# Reading a minibinder interface on ketosteroid isomerase

The target is a ketosteroid isomerase from Cyanobacteriota. Its binding site spans two helical stretches and nearby loops, mixing nonpolar side chains with charged and polar ones.

Target sequence: MSKELIEQAVAGYFDNMVAMNPQGWVDNFAEDGIVYDPVGNPPSIAHETFQDFFGMLSSFFKNIEISKDSIFISANQAAVKWTMKVVAKNDKNASTEGISIFEINEAGKIQKVSAYWDDTALRSQLQGSKNS

The starting binder, a helical protein of 93 residues: MILTEEEQEELRLKALSKMKVELLRLYREVAEEHGEDVDWDKVAERRQKRAEKIYRFLDLAPIVMSEEEFDEYVERSIERFREILEKLVEKYR

Modelled complex:
């Protein structure tokens, strides 16, 4: 498995989320690709749910920024530490961080992604956040 | 304008109630259209799992959106959920 294929899949995942591009995002997934986001919630099959996911994102946020703070690749997997900053439709903003683990198949598609983050911290900021 | 905790809770409950009513109406309509040759227990189980994901952030909508944007969000959500429900009906027919 080439490192470049893994890097491409990871970049496509994050870049298309930032771009609010549902089709571009889901094209990085295997047909049966599974998302745990966050881990602990019921999993989703990306190709079945991506429209709902992006419908939510575009309804709530006018801007999403994600930085890939660190990336570690081993075998067919990548571990990515990220920071996400969002601006809601009413200009409230929030920042959160997490780690996502990607498993890439032989075709260079995401077979599984598991996101480790605490969305209650994000919710708290949006409920109490003040913009200057 | 910053909302008090009480005002936020009131808006959250209003949003959840409105969405719940529209979803129940949708479920009833689809059930009447398709009748008894569907495994409705399976459809209901899968519908609930999809709804739990959608409802996870519903309470933020009235806090971060205008009233007009929220009404549009509800309308789009109902239309999307109808598509999901129709696919589940066909899957478990």
């Amino acid at each position: 498995m080439s490192k470049e294929l893994i890097e491409q899949a990871v970049a496509g995942y994050f870049d298309n989320m930032v771009a609010m591009n549902p089709q571009g995002w889901v094209d990085n997934f295997a047909e049966d690709g599974i998302v745990y986001d966050p881990v602990g919630n019921p999993p989703s099959i990306a190709h079945e749910t991506f429209q709902d996911f992006f419908g939510m994102l575009s309804s709530f946020f006018k801007n999403i920024e994600i930085s890939k703070d660190s990336i570690f690749i081993s075998a067919n997997q990548a571990a990515v530490k990220w920071t996400m900053k969002v601006v809601a439709k009413n200009d409230k903003n929030a920042s959160t961080e997490g780690i996502s683990i990607f498993e890439i198949n032989e075709a260079g598609k995401i077979q599984k992604v598991s996101a480790y983050w605490d969305d209650t911290a994000l919710r708290s900021q949006l409920q109490g956040s003040k913009n200057s | 304008m910053i909302l008090t905790e009480e005002e936020q809770e009131e808006l959250r409950l209003k949003a959840l109630s409105k969405m719940k009513v529209e979803l129940l109406r949708l479920y009833r309509e689809v059930a009447e259209e398709h009748g008894e040759d569907v495994d409705w227990d399976k459809v209901a189980e899968r519908r609930q799992k999809r709804a739990e994901k959608i409802y996870r952030f519903l309470d933020l909508a009235p806090i971060v959106m205008s009233e007009e944007e929220f009404d549009e969000y509800v309308e789009r959500s109902i239309e999307r959920f109808r598509e999901i429900l129709e696919k589940l009906v066909e899957k478990y027919r």

In the starting model, the binder's second helix, its third helix and the loop between them gather around target F60, with salt bridges to target D52, D119 and R123. All structures and outcomes here are computed rather than measured, so read every effect on binding as a prediction.

Mutations always refer to the binder. Each design is made from the running best, initially the starting binder, and its mutations carry forward only if it takes that place.

## The helices facing the target

Does D59P+L60G favour binding or disfavour it?

Prediction: Disfavours it, strongly. In the second helix, binder D59 forms a salt bridge with target R123, while binder L60 lies against target F60, R123, L126 and Q127. The variant cannot be placed reliably on the target. Proline and glycine remove those side chains and both tend to destabilise helices, so lost contacts and a disturbed backbone may each contribute.

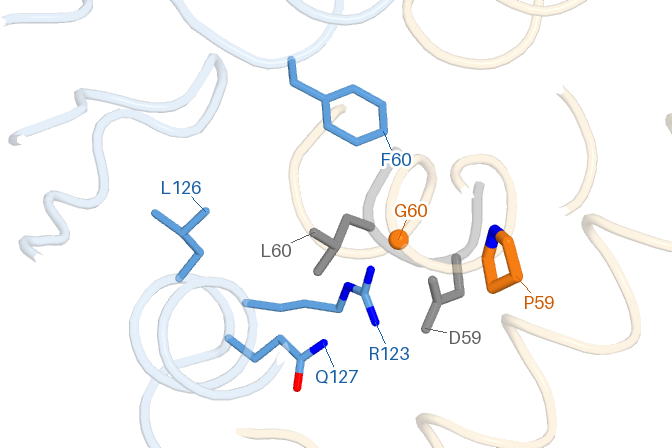
D59P+L60G beside target F60, R123, L126 and Q127, with old side chains in gray, new ones in orange and target residues in blue. Each close-up shows one of several predicted models, with close polar atoms joined by dashes; the text counts only contacts that most of the models share.

Would the R50F+R76Y variant outcompete the running best for the target?

Prediction: No, plausibly it would lose by a wide margin. Binder R50 pairs with target D52, and binder R76 hydrogen-bonds to target S59. No dependable binding geometry emerges with the aromatic replacements, perhaps because the rings lack arginine's charge and flexible reach.

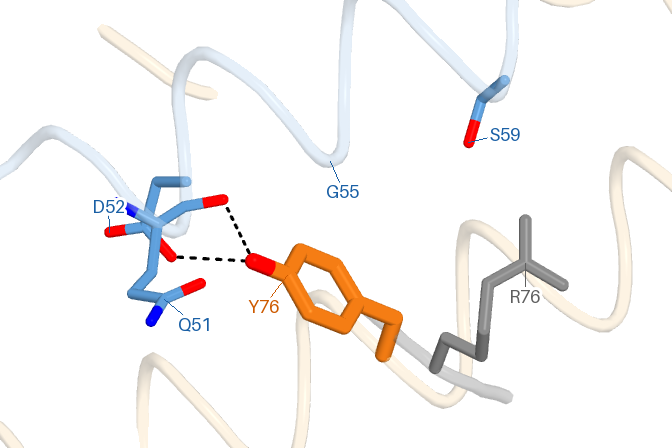
R76Y beside target Q51, D52, G55 and S59.

## Around target F60

Does the A61I variant retain less affinity for the target than the running best?

Prediction: Yes, it retains far less. Binder A61, in the second helix, sets its methyl group against target F60. The variant's placement is uncertain, but a bulky, branched isoleucine may crowd a spot where the two proteins approach closely.

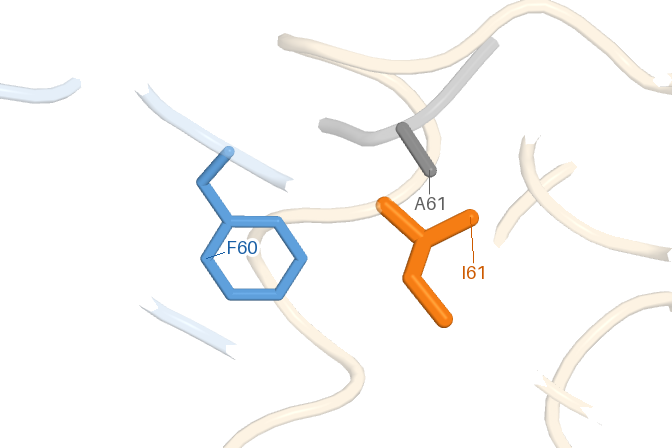
A61I beside target F60.

Is A61V+M65F a gain or a loss for binding, in your view?

Prediction: Seemingly a loss. Binder A61 touches target F60, and binder M65 reaches from the loop to target S59 and F60. Both replacements add bulk near the same ring, and no convincing complex results. Crowding is plausible, though neither mutation can be blamed alone.

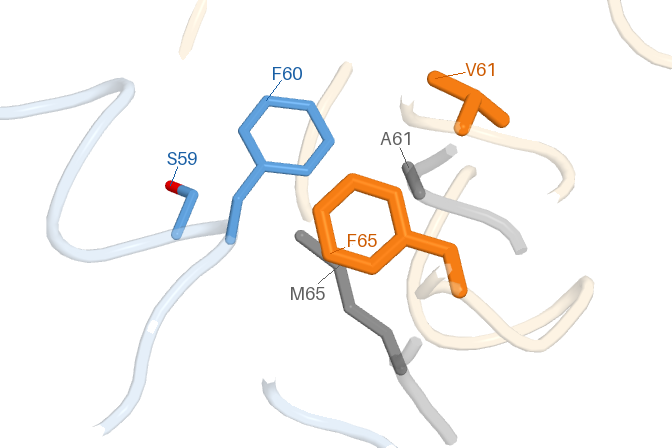
A61V+M65F beside target S59 and F60.

Does M65S favour binding or disfavour it?

Prediction: Disfavours it, heavily. Serine is short and polar, so it probably cannot cover target S59 and F60 as the loop methionine does. The model leaves the variant's position unresolved.

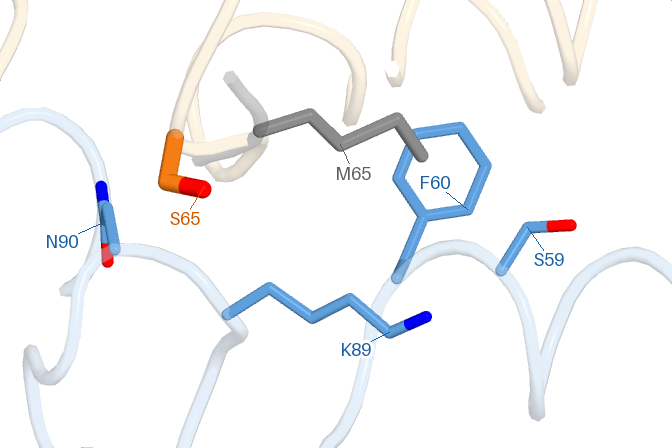
M65S beside target S59, F60, K89 and N90.

Would R56E+V64I outcompete the running best for the target?

Prediction: No, plausibly it would lose. In the second helix, binder R56 makes a salt bridge with target D119 and a backbone hydrogen bond with target R123, while binder V64 rests on target F60 and A88. The new contacts cannot be read with confidence. Glutamate may repel target D119, and isoleucine may be too large for valine's place.

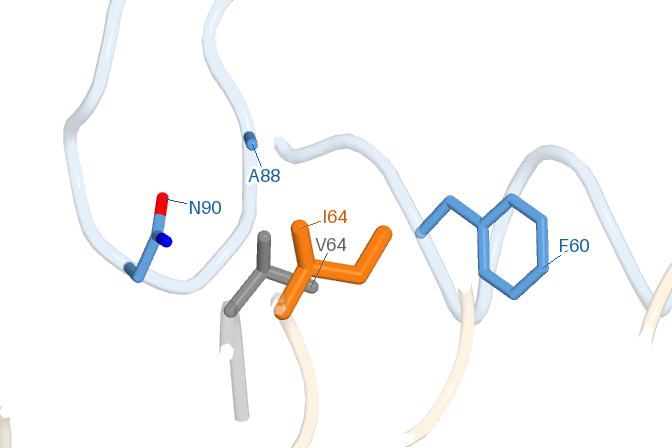
V64I beside target F60, A88 and N90.

Does Y73S retain less affinity than the running best?

Prediction: Yes, it retains less. Binder Y73 extends from the third helix to lie against target S59 and F60. Serine keeps a hydroxyl but gives up the ring, which suggests that reach and packing surface matter here, although the variant has no trustworthy pose to confirm it.

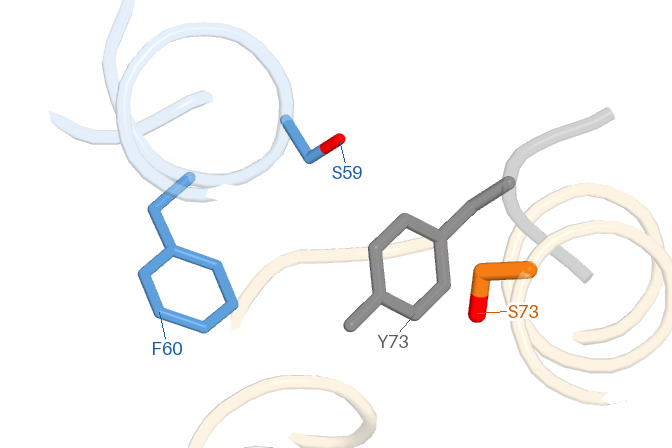
Y73S beside target S59 and F60.

Would you call V64E a gain or a loss for binding?

Prediction: Seemingly a large loss. Binder V64 meets two nonpolar side chains, target F60 and A88. With glutamate, the model finds no clear fit, possibly because burying a charge against that surface is costly.

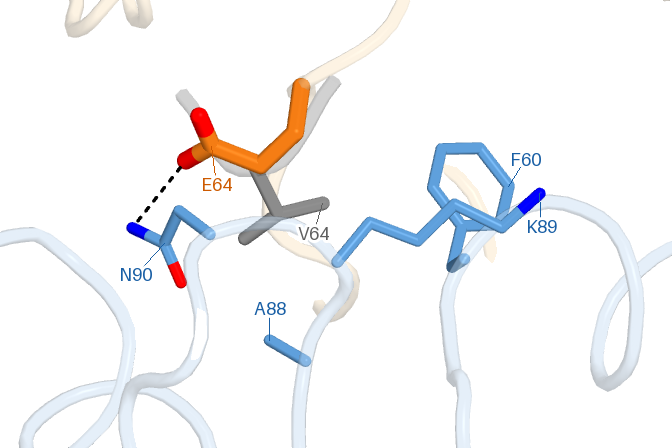
V64E beside target F60, A88, K89 and N90.

Does E5K+M65L favour binding or disfavour it?

Prediction: Favours it, strongly, and this design becomes the running best. In the first helix, binder E5 has no consistent partner, whereas K5 rests against target Q127. In the loop, leucine keeps methionine's contact with target F60 and touches target K89 in place of S59.

Elsewhere, binder Q8 gains a hydrogen bond to target Q127, and binder R46 and K91 gain salt bridges with target E48. Leucine may offer a less flexible nonpolar fit while lysine helps engage the first helix, but their contributions cannot be separated.

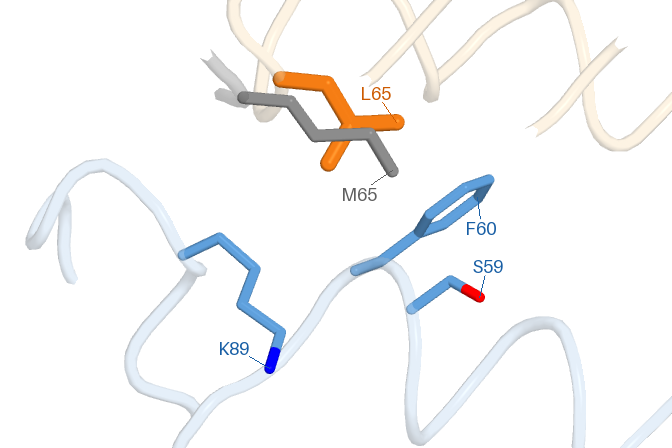
M65L beside target S59, F60 and K89.

## The flanks at target Q127 and E48

Would I63E outcompete the running best for the target?

Prediction: No, plausibly it would lose badly. Binder I63, late in the second helix, lies against target L126 and Q127. Glutamate keeps the backbone hydrogen bond to target N90 and still touches target Q127, but loses target L126. Binder V64 also leaves target L126, and binder K5 and Q8 leave target Q127. A nonpolar side chain here appears to support the whole flank.

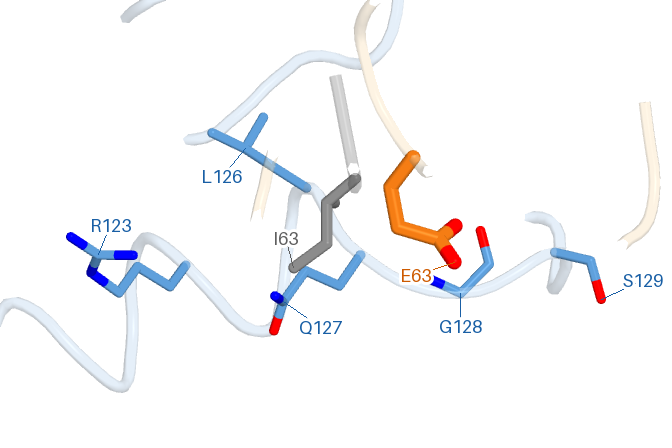
I63E beside target R123, L126, Q127, G128 and S129.

Does A61V+K91Y retain less affinity than the running best?

Prediction: Yes, much less. Binder V61 touches target F60 as alanine does, but in the third helix, tyrosine gives up binder K91's salt bridge with target E48 and finds no lasting partner. Binder I54 gains contact with target D52, while binder K5 and V64 lose target Q127 and L126, respectively. The missing charge, the extra bulk or both could be responsible.

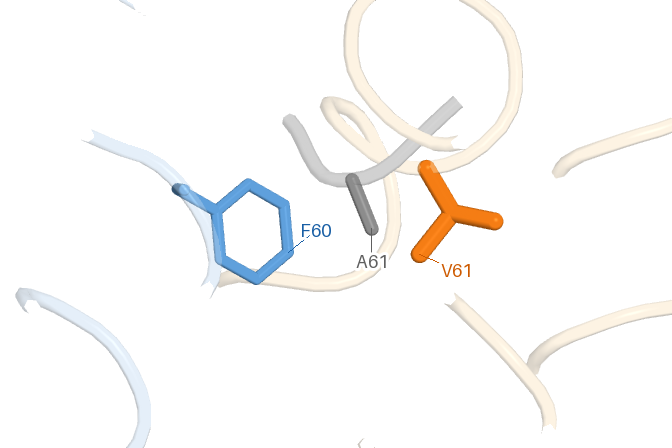
A61V beside target F60.

In your view, is R46H+K87E a gain or a loss for binding?

Prediction: Seemingly a gain, and both mutations join the running best. Histidine gives up the salt bridge from binder R46, in the second helix, to target E48. Binder K87, in the third, only grazes target Q51. Neither replacement makes a steady contact.

Binder I54 and R80 now settle against target D52, while binder R50 leaves target T49. These shifts do not clearly explain the gain, but they show that a design can lose a salt bridge and still improve in the model.

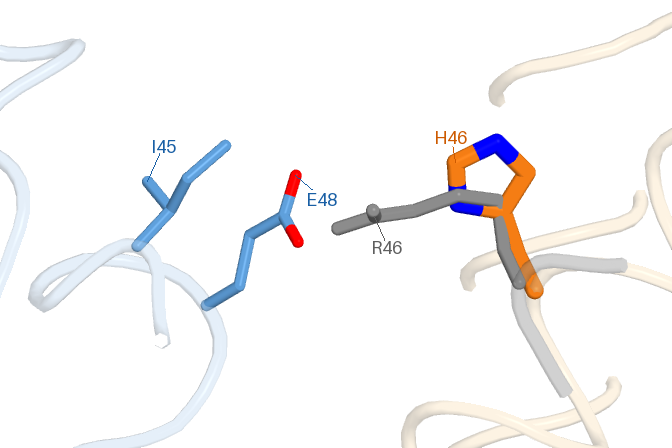
R46H beside target I45 and E48.

## The binder loop and its neighbours

Does L65V+Y73F favour binding or disfavour it?

Prediction: Disfavours it, sharply. The mutated positions keep their partners: binder V65 touches target F60 and K89, and binder F73 touches target S59 and F60.

Farther away, binder I54 and F57 lose target D52, and binder K5 loses target Q127. Binder R50 and R56 gain contacts with target T49 and N41, respectively, but binder R12 approaches the similarly charged target R123. The shorter loop side chain or the missing hydroxyl may shift how the binder sits.

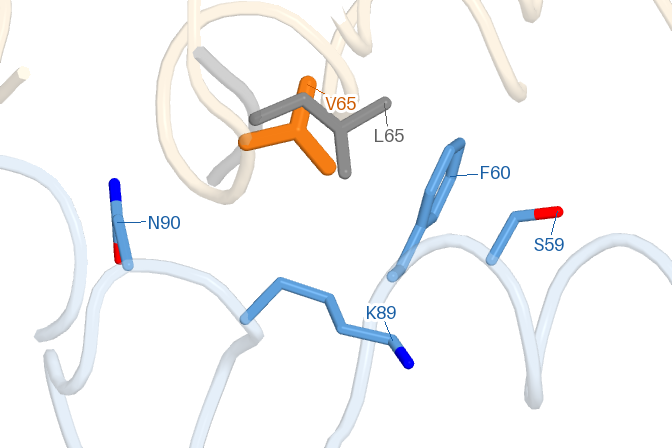
L65V beside target S59, F60, K89 and N90.

Would V64L outcompete the running best for the target?

Prediction: No, plausibly it would lose. Leucine keeps valine's contacts with target F60 and L126 and the backbone hydrogen bond with target N90, but loses target A88. Binder K5 and Q8 also leave target Q127, and binder R50 loses its salt bridge with target D52.

New contacts, from binder E52 to target N41 and from binder K53 to target D52 and F53, apparently do not compensate. Compact valine seems the better shape.

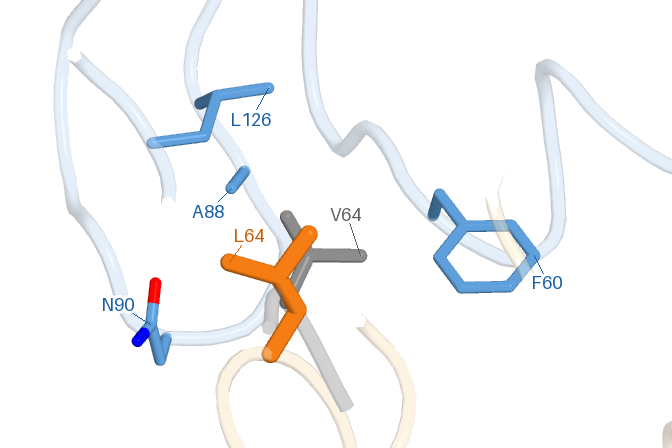
V64L beside target F60, A88, N90 and L126.

Does D59L+E69V retain less affinity than the running best?

Prediction: Yes, far less. Binder D59 now only brushes target R123, as binder E69, in the third helix, does target K89. Such light contacts explain little, and the variant has no reliable placement. The two acids may supply longer-range attraction to these positive residues, which nonpolar replacements cannot.

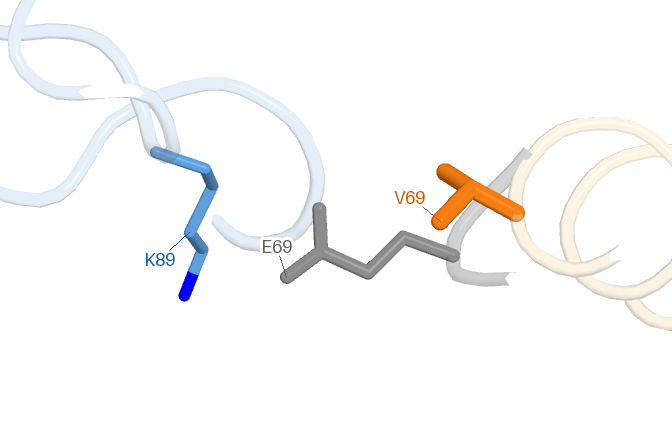
E69V beside target K89, with the variant laid onto the running best's pose.

Would you judge K5R+L65E a gain or a loss for binding?

Prediction: Seemingly a large loss. Binder K5 touches target Q127, and binder L65 touches target F60 and K89; where their replacements sit is uncertain. Arginine preserves a charge, whereas glutamate introduces one beside an aromatic ring. Chemistry makes the loop mutation a plausible cause, though this design does not isolate it.

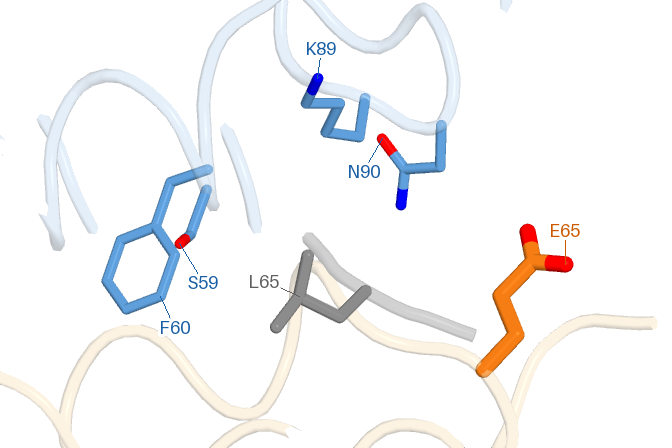
L65E beside target S59, F60, K89 and N90, with the variant laid onto the running best's pose.

## The surface from target S44 to F53

Does K53Y favour binding or disfavour it?

Prediction: Favours it, and the mutation joins the running best. Binder K53, in the second helix, hydrogen-bonds to target S44. Tyrosine instead spreads across target S44, T49, D52 and F53. This mutation comes alone, so it earns the credit, probably because a broad ring covers the surface better than a slender lysine.

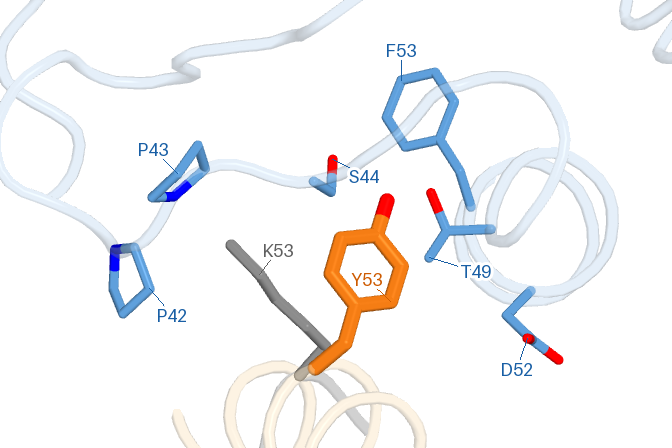
K53Y beside target P42, P43, S44, T49, D52 and F53.

Would Y53F+P62V outcompete the running best for the target?

Prediction: Plausibly not; they look evenly matched, so the running best stays. Phenylalanine touches the same target residues as tyrosine, and neither proline nor valine at binder position 62, in the second helix, has a steady partner. Binder L60 trades target L126 for target F61, and binder F57 loses target D52. The ring seems to matter more than its hydroxyl, unless the two mutations offset each other.

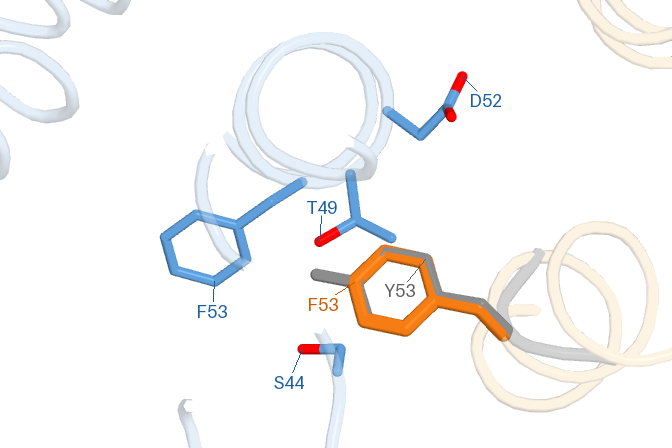
Y53F beside target S44, T49, D52 and F53.

## The whole interface

The best design overall carries E5K+R46H+K53Y+M65L+K87E. It is predicted to bind far better than the starting binder, and its interface is modelled with confidence.

Final sequence: MILTKEEQEELRLKALSKMKVELLRLYREVAEEHGEDVDWDKVAEHRQKRAEYIYRFLDLAPIVLSEEEFDEYVERSIERFREILEELVEKYR

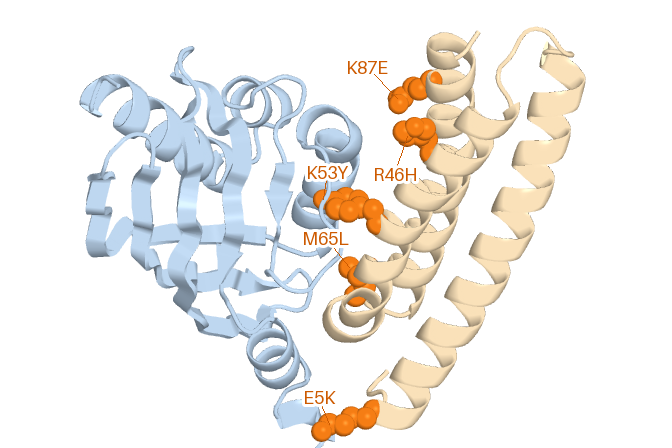
The final complex, with the target in pale blue, the binder in pale orange and side chains that differ from the start as orange spheres.

The predictions favour a closely fitted nonpolar cluster around target F60, built from binder F57, L60, A61, V64, L65 and Y73. Size appears to matter: the binder does best with small alanine at 61, compact valine at 64, leucine at 65 and tyrosine at 73. Binder I63 extends the cluster toward target L126, and an aromatic ring at binder position 53 covers a second patch beside target F53.

Around these patches, the favoured design offers polar partners: binder R50 and R80 for target D52, binder K91 for target E48, binder K5 and Q8 for target Q127, and binder acids D59 and E69 near target R123 and K89. None of these is tested alone, so their individual worth is less certain.

On the binder, the predictions argue against extra bulk at 61 or 64, acidic side chains at 63 through 65, serine at 65 or 73, and helix-breaking residues at 59 and 60.